Nanobody variants against a GIY-YIG nuclease family protein

The target is a GIY-YIG nuclease family protein from Bacillota.

Target sequence: MKTSSERKRELREQYKLMRPDMGIFAVICKPNSRYYLETTENLRGAMNSTEFKLNAGMHPKKALQKDWSEFGSEEFEIRILEQIEPDDMDESRAGYEDDLALLKIVWIERLTGENIELY

Starting nanobody, numbered sequentially along the chain: AVQLQASGGGFVQPGGSLRLSCAASGFTSIGDSLNWFRQAPGKEREFVSEISWVLGRTYYADSVKGRFTISRDNSKNTVYLQMNSLRAEDTATYYCAKGMRDMLNRLVIDYWGQGTQVTVSS

Predicted complex (target, then binder):
Amino acid sequence: MKTSSERKRELREQYKLMRPDMGIFAVICKPNSRYYLETTENLRGAMNSTEFKLNAGMHPKKALQKDWSEFGSEEFEIRILEQIEPDDMDESRAGYEDDLALLKIVWIERLTGENIELY
Amino acid sequence: AVQLQASGGGFVQPGGSLRLSCAASGFTSIGDSLNWFRQAPGKEREFVSEISWVLGRTYYADSVKGRFTISRDNSKNTVYLQMNSLRAEDTATYYCAKGMRDMLNRLVIDYWGQGTQVTVSS
Repeated sequence: MKTSSERKRELREQYKLMRPDMGIFAVICKPNSRYYLETTENLRGAMNSTEFKLNAGMHPKKALQKDWSEFGSEEFEIRILEQIEPDDMDESRAGYEDDLALLKIVWIERLTGENIELY
Repeated sequence: AVQLQASGGGFVQPGGSLRLSCAASGFTSIGDSLNWFRQAPGKEREFVSEISWVLGRTYYADSVKGRFTISRDNSKNTVYLQMNSLRAEDTATYYCAKGMRDMLNRLVIDYWGQGTQVTVSS
């Protein structure tokens, strides 16, 4: 029979396994090589929601929405740029907002260093 | 200027442990990383492990996951590779290297340090 402490540990491990994939993705306009960047704790959800908004004409980034509507969705690529794993051994972490913010800064520096324009 | 000095190699029996050190300086970009590569005689250099310099995130080749741990001492410009459960196939010259990721998130090495020999044999 499992102890109360053992059961609590098992539930935390199950919760960690259920956590969404996190990282940074891009919506890339191929005709002008322009990147829209978004960080998230749920890559699959955010990429799907972004594509839905763009197809419906409802994306809040107006310049991106304009190009999406003008060129058509087939002229764009939606791609994961980098994925980060939760720290399984750091039970004191409440969130990853700082990690995601630094990740975005790294990608902005990388892309602008290659003369890529951002939305 | 980038300076990388690897040390801590040696002879060890299978199942043993070693800790490699890389004294590193000259990392100025937020996206820089310190990397361990290894090269066995007659083979290509292969990726072992990476730690991003500012973010502190770690990555491992599948062949070493669970056995090797990369870490950085925040008070020193030193990165460590703790190698446990060593096997004969881990025998190689180990190099620390400075890298960064390109637009496709591919690791690009722009400075190689000198290597340190690790020999795993009974």

All structures and binding effects described here are computed, and none has been measured.

Round 1 makes M103P in CDR3 of the starting nanobody, and the variant comes out behind in the prediction. In the parent sequence, M103 lies against target L111, E114 and I116, a partly hydrophobic patch suited to a long, flexible side chain. The variant cannot be placed reliably on the target, but proline probably both shortens that reach and constrains the loop. M103 stays.

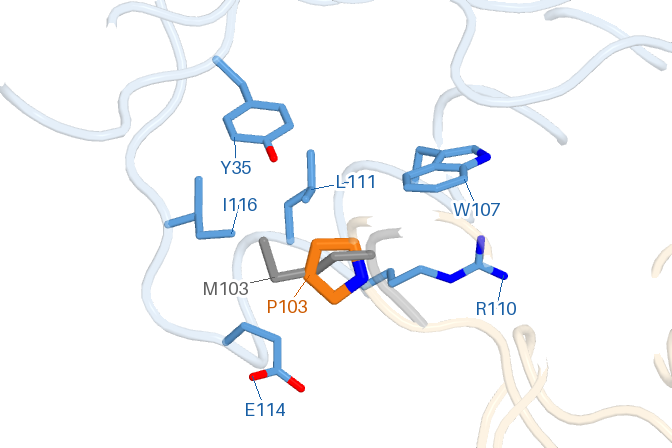
M103P, with the old side chain in gray, the new one in orange, and target Y35, W107, R110, L111, E114 and I116 in blue. Here and below, any dashes link polar atoms that lie close in one sampled model; the text follows the consensus of the predictions, so the two can differ.

Round 2 tries I30S/M103P, which is predicted to bind far more weakly than the parent sequence. Binder I30, in CDR1, normally rests on V106 in a target helix. The variant's contacts are uncertain, but it fares worse than M103P alone, suggesting that a small polar serine gives up useful hydrophobic contact. Neither mutation is kept.

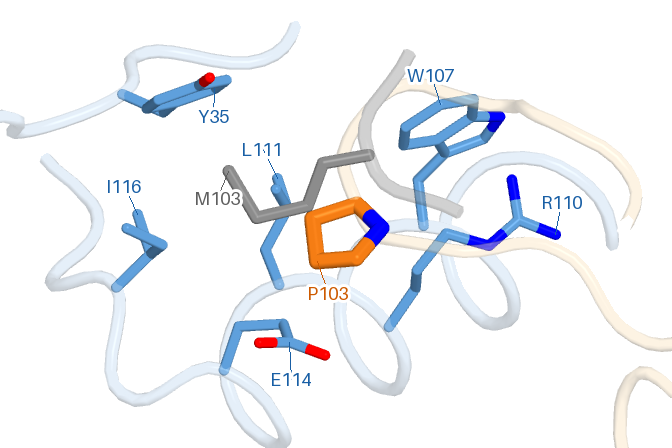
M103P in the round 2 variant, overlaid on the parent pose near target L111, E114 and I116.

In round 3, M103P/R106E underperforms badly in silico. Binder R106, in CDR3, has no consistent target partner, and the variant has no dependable placement, so contacts do not explain the drop beyond M103P alone. Reversing a positive charge may be unfavorable near a target surface rich in acidic residues. The parent sequence is unchanged.

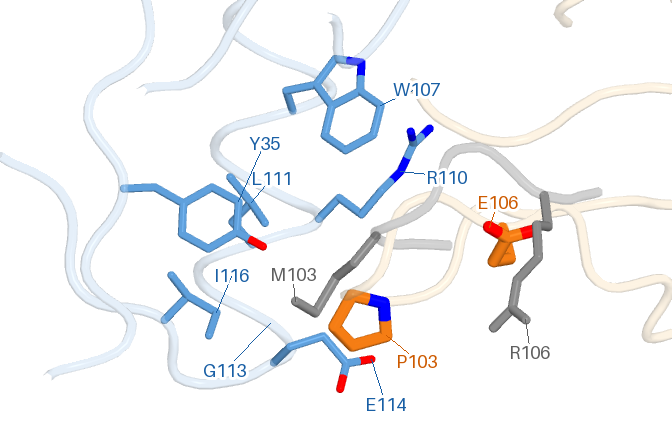
M103P/R106E overlaid on the parent pose, with target W107, R110, L111, G113, E114 and I116.

Round 4 introduces G31Y in CDR1 and is predicted to be very harmful. Binder G31 only grazes target V106 and E109. No trustworthy bound structure emerges for the variant, though a plausible reading is that the loop runs too close to the target helix to admit an aromatic ring. Glycine is retained.

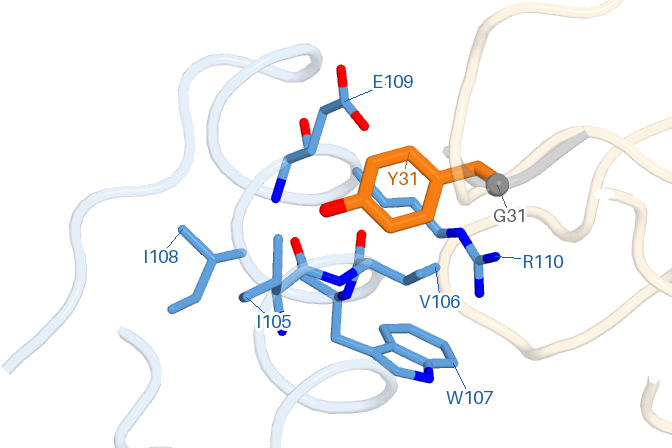
G31Y superposed on the parent pose, beside target residues I105 through R110.

With L55K in CDR2, the round 5 variant is expected to be a much weaker binder. L55 in the parent sequence meets target L102, one hydrophobic side chain against another. Where the lysine would sit is unclear, but burying its charge against leucine would probably be costly. The mutation is dropped.

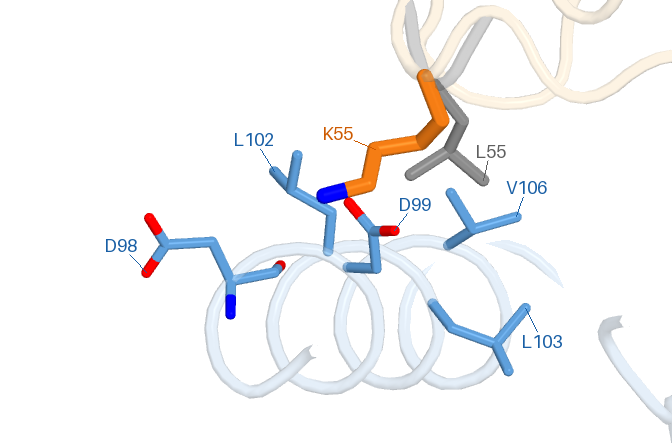
L55K overlaid on the parent pose, with target D98, D99, L102, L103 and V106.

Round 6 tests R101S in CDR3, which falls far behind in the prediction. Binder R101 leans against target R110 and hydrogen bonds to it through its own backbone. Serine could in principle keep that bond, so the loss likely reflects the long side chain's packing or its support of the loop, although the variant's geometry is unresolved. R101 stays.

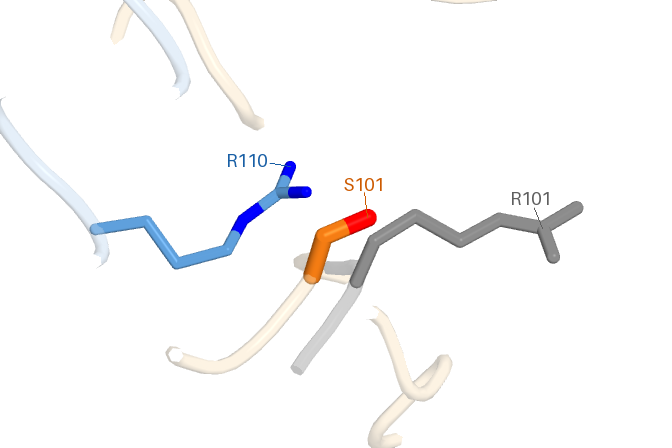
R101S superposed on the parent pose, next to target R110.

Round 7 makes N105L in CDR3, and predicted binding is much weaker. Binder N105 sits against target E82 and W107. Leucine might seem a good partner for tryptophan, yet the variant finds no convincing placement. The spot may be too tight for it, or the loop may need a backbone shape that asparagine adopts more readily. The parent sequence stands.

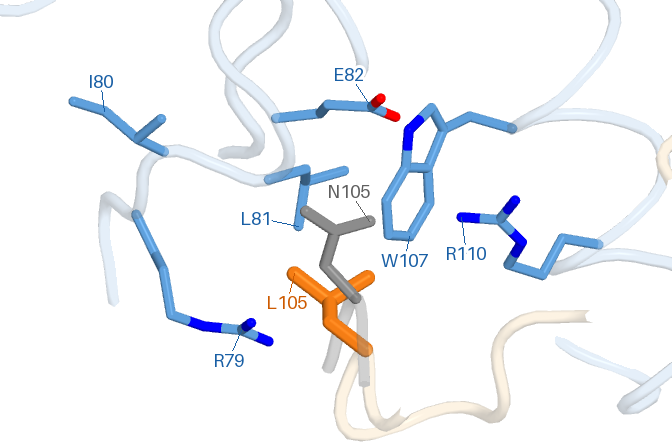
N105L overlaid on the parent pose, with target R79, I80, L81, E82, W107 and R110.

In round 8, N105K underperforms the parent sequence by a wide margin in silico. Lysine could in theory pair with target E82, which N105 already touches, but no reliable structure supports that pairing. Since a hydrophobic and a charged replacement both do poorly, size or backbone preference seems a likelier cause than polarity. Lysine is not kept.

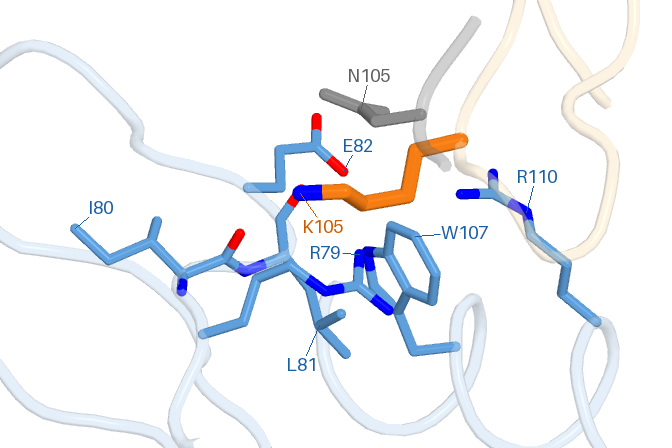
N105K superposed on the parent pose, near target L81, E82, W107 and R110.

Round 9 brings M100N into CDR3 and comes out ahead in the prediction. Binder M100 has no lasting contact with the target, whereas N100 hydrogen bonds to target R110. The asparagine amide is a natural acceptor for arginine, and this new bond probably contributes to the gain. The backbone of binder I30 also picks up a hydrogen bond to target E109. The M100N variant becomes the parent sequence.

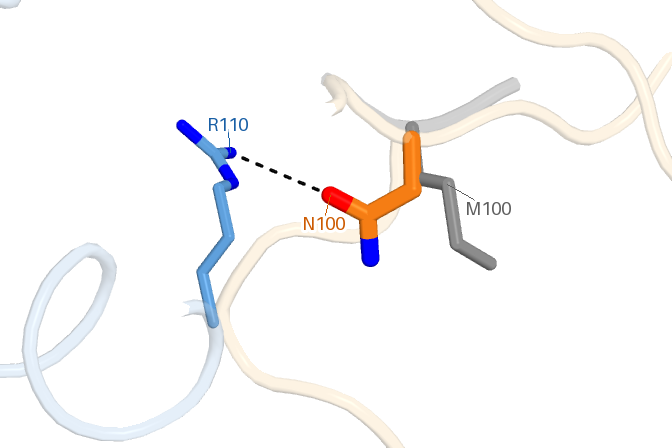
M100N with target R110.

Round 10 adds S29H in CDR1, which is predicted to be harmless, with about the same outcome as the parent sequence. Serine and histidine alike only brush target E109, so this position appears to lie at the rim of the interface, where neither side chain contributes much. S29 is retained.

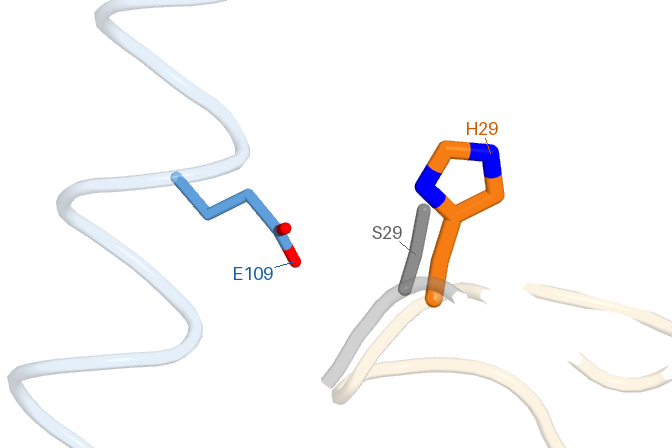
S29H with target E109.

Round 11 tries D102G in CDR3, and the result is expected to be a far weaker binder. Binder D102 makes only glancing contact with target W107 and R110, too little to explain the loss, and the variant cannot be positioned with any certainty. Aspartate may help hold the loop's shape or offset nearby positive charge, roles that glycine would not fill. D102 stays.

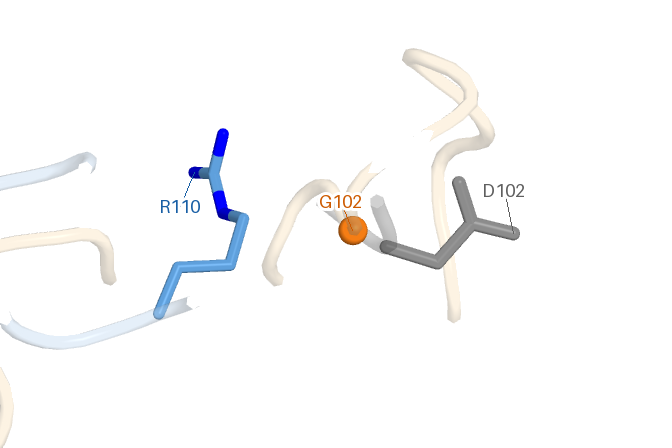
D102G overlaid on the parent pose, beside target R110.

In round 12, the CDR1 variant I30W is predicted to bind more tightly. Binder I30 contacts target I105, V106 and E109, with a backbone hydrogen bond to E109. W30 keeps all of these and also reaches target L102. The larger ring presumably helps by covering more of the helix's hydrophobic face. I30W joins M100N in the parent sequence.

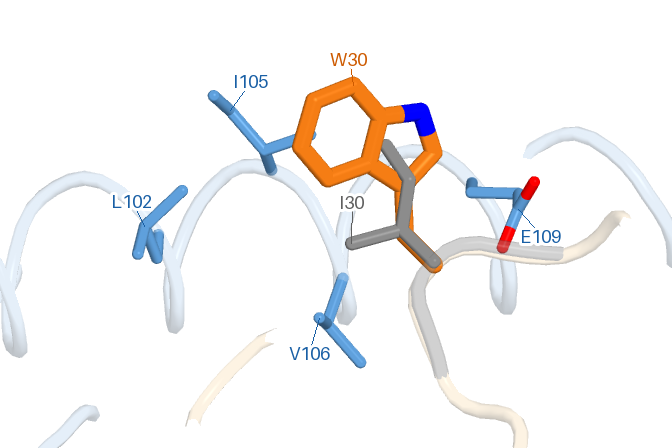
I30W with target L102, I105, V106 and E109.

Round 13 makes N105G, which outperforms the parent sequence in silico. Where binder N105 presses against target E82 and W107, G105 only skims target L81 and W107. The added contacts lie in CDR2: binder R57 forms a salt bridge with target D87 and recovers a hydrogen bond to the target E85 backbone seen in the starting design, while binder Y59 bonds to the backbone of target Q83. Binder W30 loses its backbone bond to target E109.

Taken with the leucine and lysine results, this suggests that a small, flexible residue at binder position 105 lets the nanobody settle better elsewhere. N105G is carried forward.

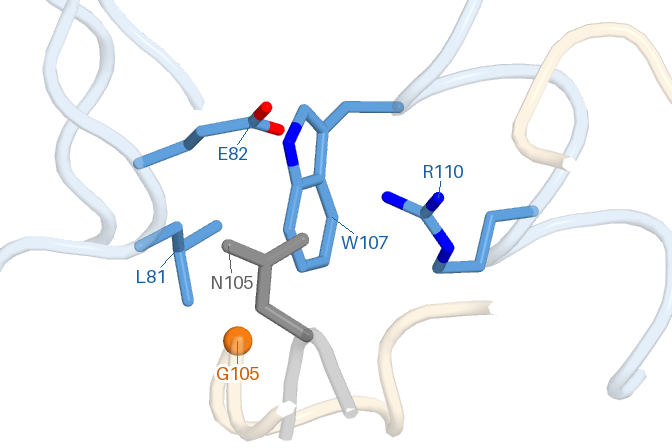
N105G with target L81, E82, W107 and R110.

Round 14 applies W30L/R57K, and the pair is predicted to be helpful. In the current parent sequence W30 lies on target I105 and V106, whereas L30 rests against target E109. In CDR2, K57 preserves the arginine's contact with target I84, its hydrogen bond to the E85 backbone and its salt bridge with D99. It gives up the bridge to target D87 but fits closely against D99.

Binder R101 also shifts its packing from target R110 to target E82. Neither mutation is tested alone, so the gain cannot be assigned to either. Both enter the parent sequence.

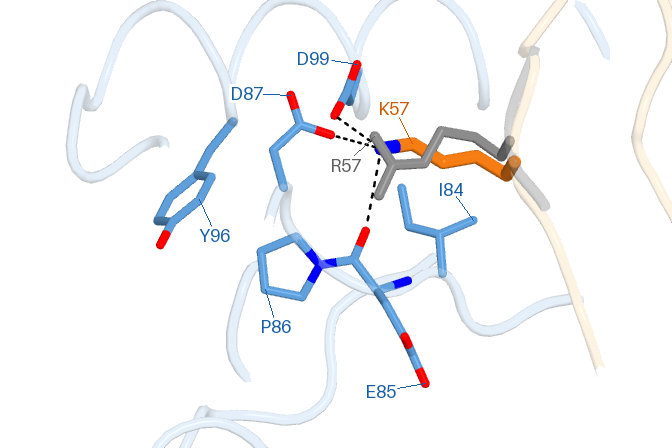
R57K with target I84, E85, P86, D87, Y96 and D99.

Round 15 tests K57S/M103R, which comes out far behind in the prediction. In the parent sequence, K57 engages target I84, E85 and D99, while M103 nestles against target L111, E114 and I116 and bonds through its backbone to target Y35. The variant yields no credible complex. Serine probably forfeits the salt bridge, and arginine may push a charge into a partly hydrophobic patch, but their effects cannot be separated. Neither is kept.

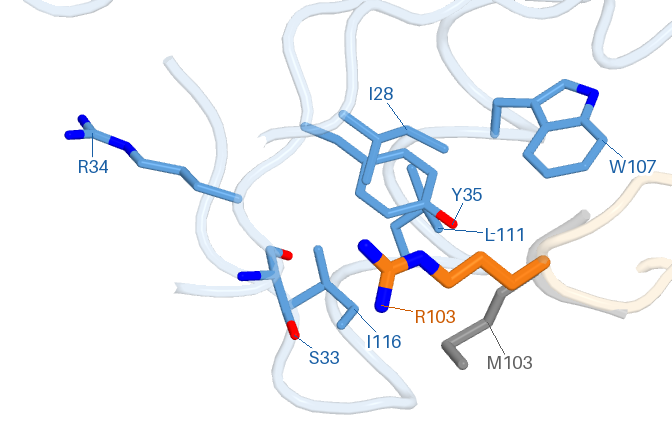
M103R overlaid on the parent pose, with target I28, Y35, W107, L111 and I116.

The best design of the series is the round 14 variant, I30L/R57K/M100N/N105G relative to the start. It comes out far ahead of the starting nanobody in the prediction, and its interface is modelled with confidence.

Final sequence: AVQLQASGGGFVQPGGSLRLSCAASGFTSLGDSLNWFRQAPGKEREFVSEISWVLGKTYYADSVKGRFTISRDNSKNTVYLQMNSLRAEDTATYYCAKGNRDMLGRLVIDYWGQGTQVTVSS

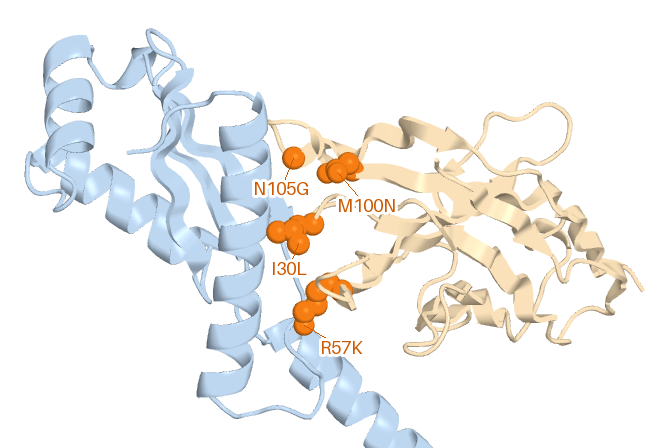
The whole final complex, with the target in pale blue, the binder in pale orange and the side chains that differ from the start as orange spheres.

Against this target, the predictions favor hydrophobic contact along the helix, flanked by polar anchors. Binder V54 and L55 cover target L102, with L55 also reaching target L103, and binder M103 lies over target L111, E114 and I116. Binder position 30 appears to prefer a sizeable hydrophobic residue: tryptophan outperforms isoleucine in silico, and leucine serves in the best design alongside K57.

Among the polar contacts, the predictions favor a long, positive side chain at binder position 57 facing target D99, and the best design keeps Y59 bonded to target E82 and the Q83 backbone. Target R110 is a hub, hydrogen bonding with binder N100 and the backbones of binder G31 and R101. The R101 side chain also pairs with target E82 and lies against target W107, while binder L104 contacts target R79. Glycine is the favored residue among those tried at binder positions 31 and 105.

The changes predicted to weaken binding, and so to avoid in the binder, are added bulk at 31 or 105, lysine at 55, proline at 103, and trimming R101 or D102. I30S, R106E and the K57S/M103R pair also look unfavorable, though they are seen only in double mutants.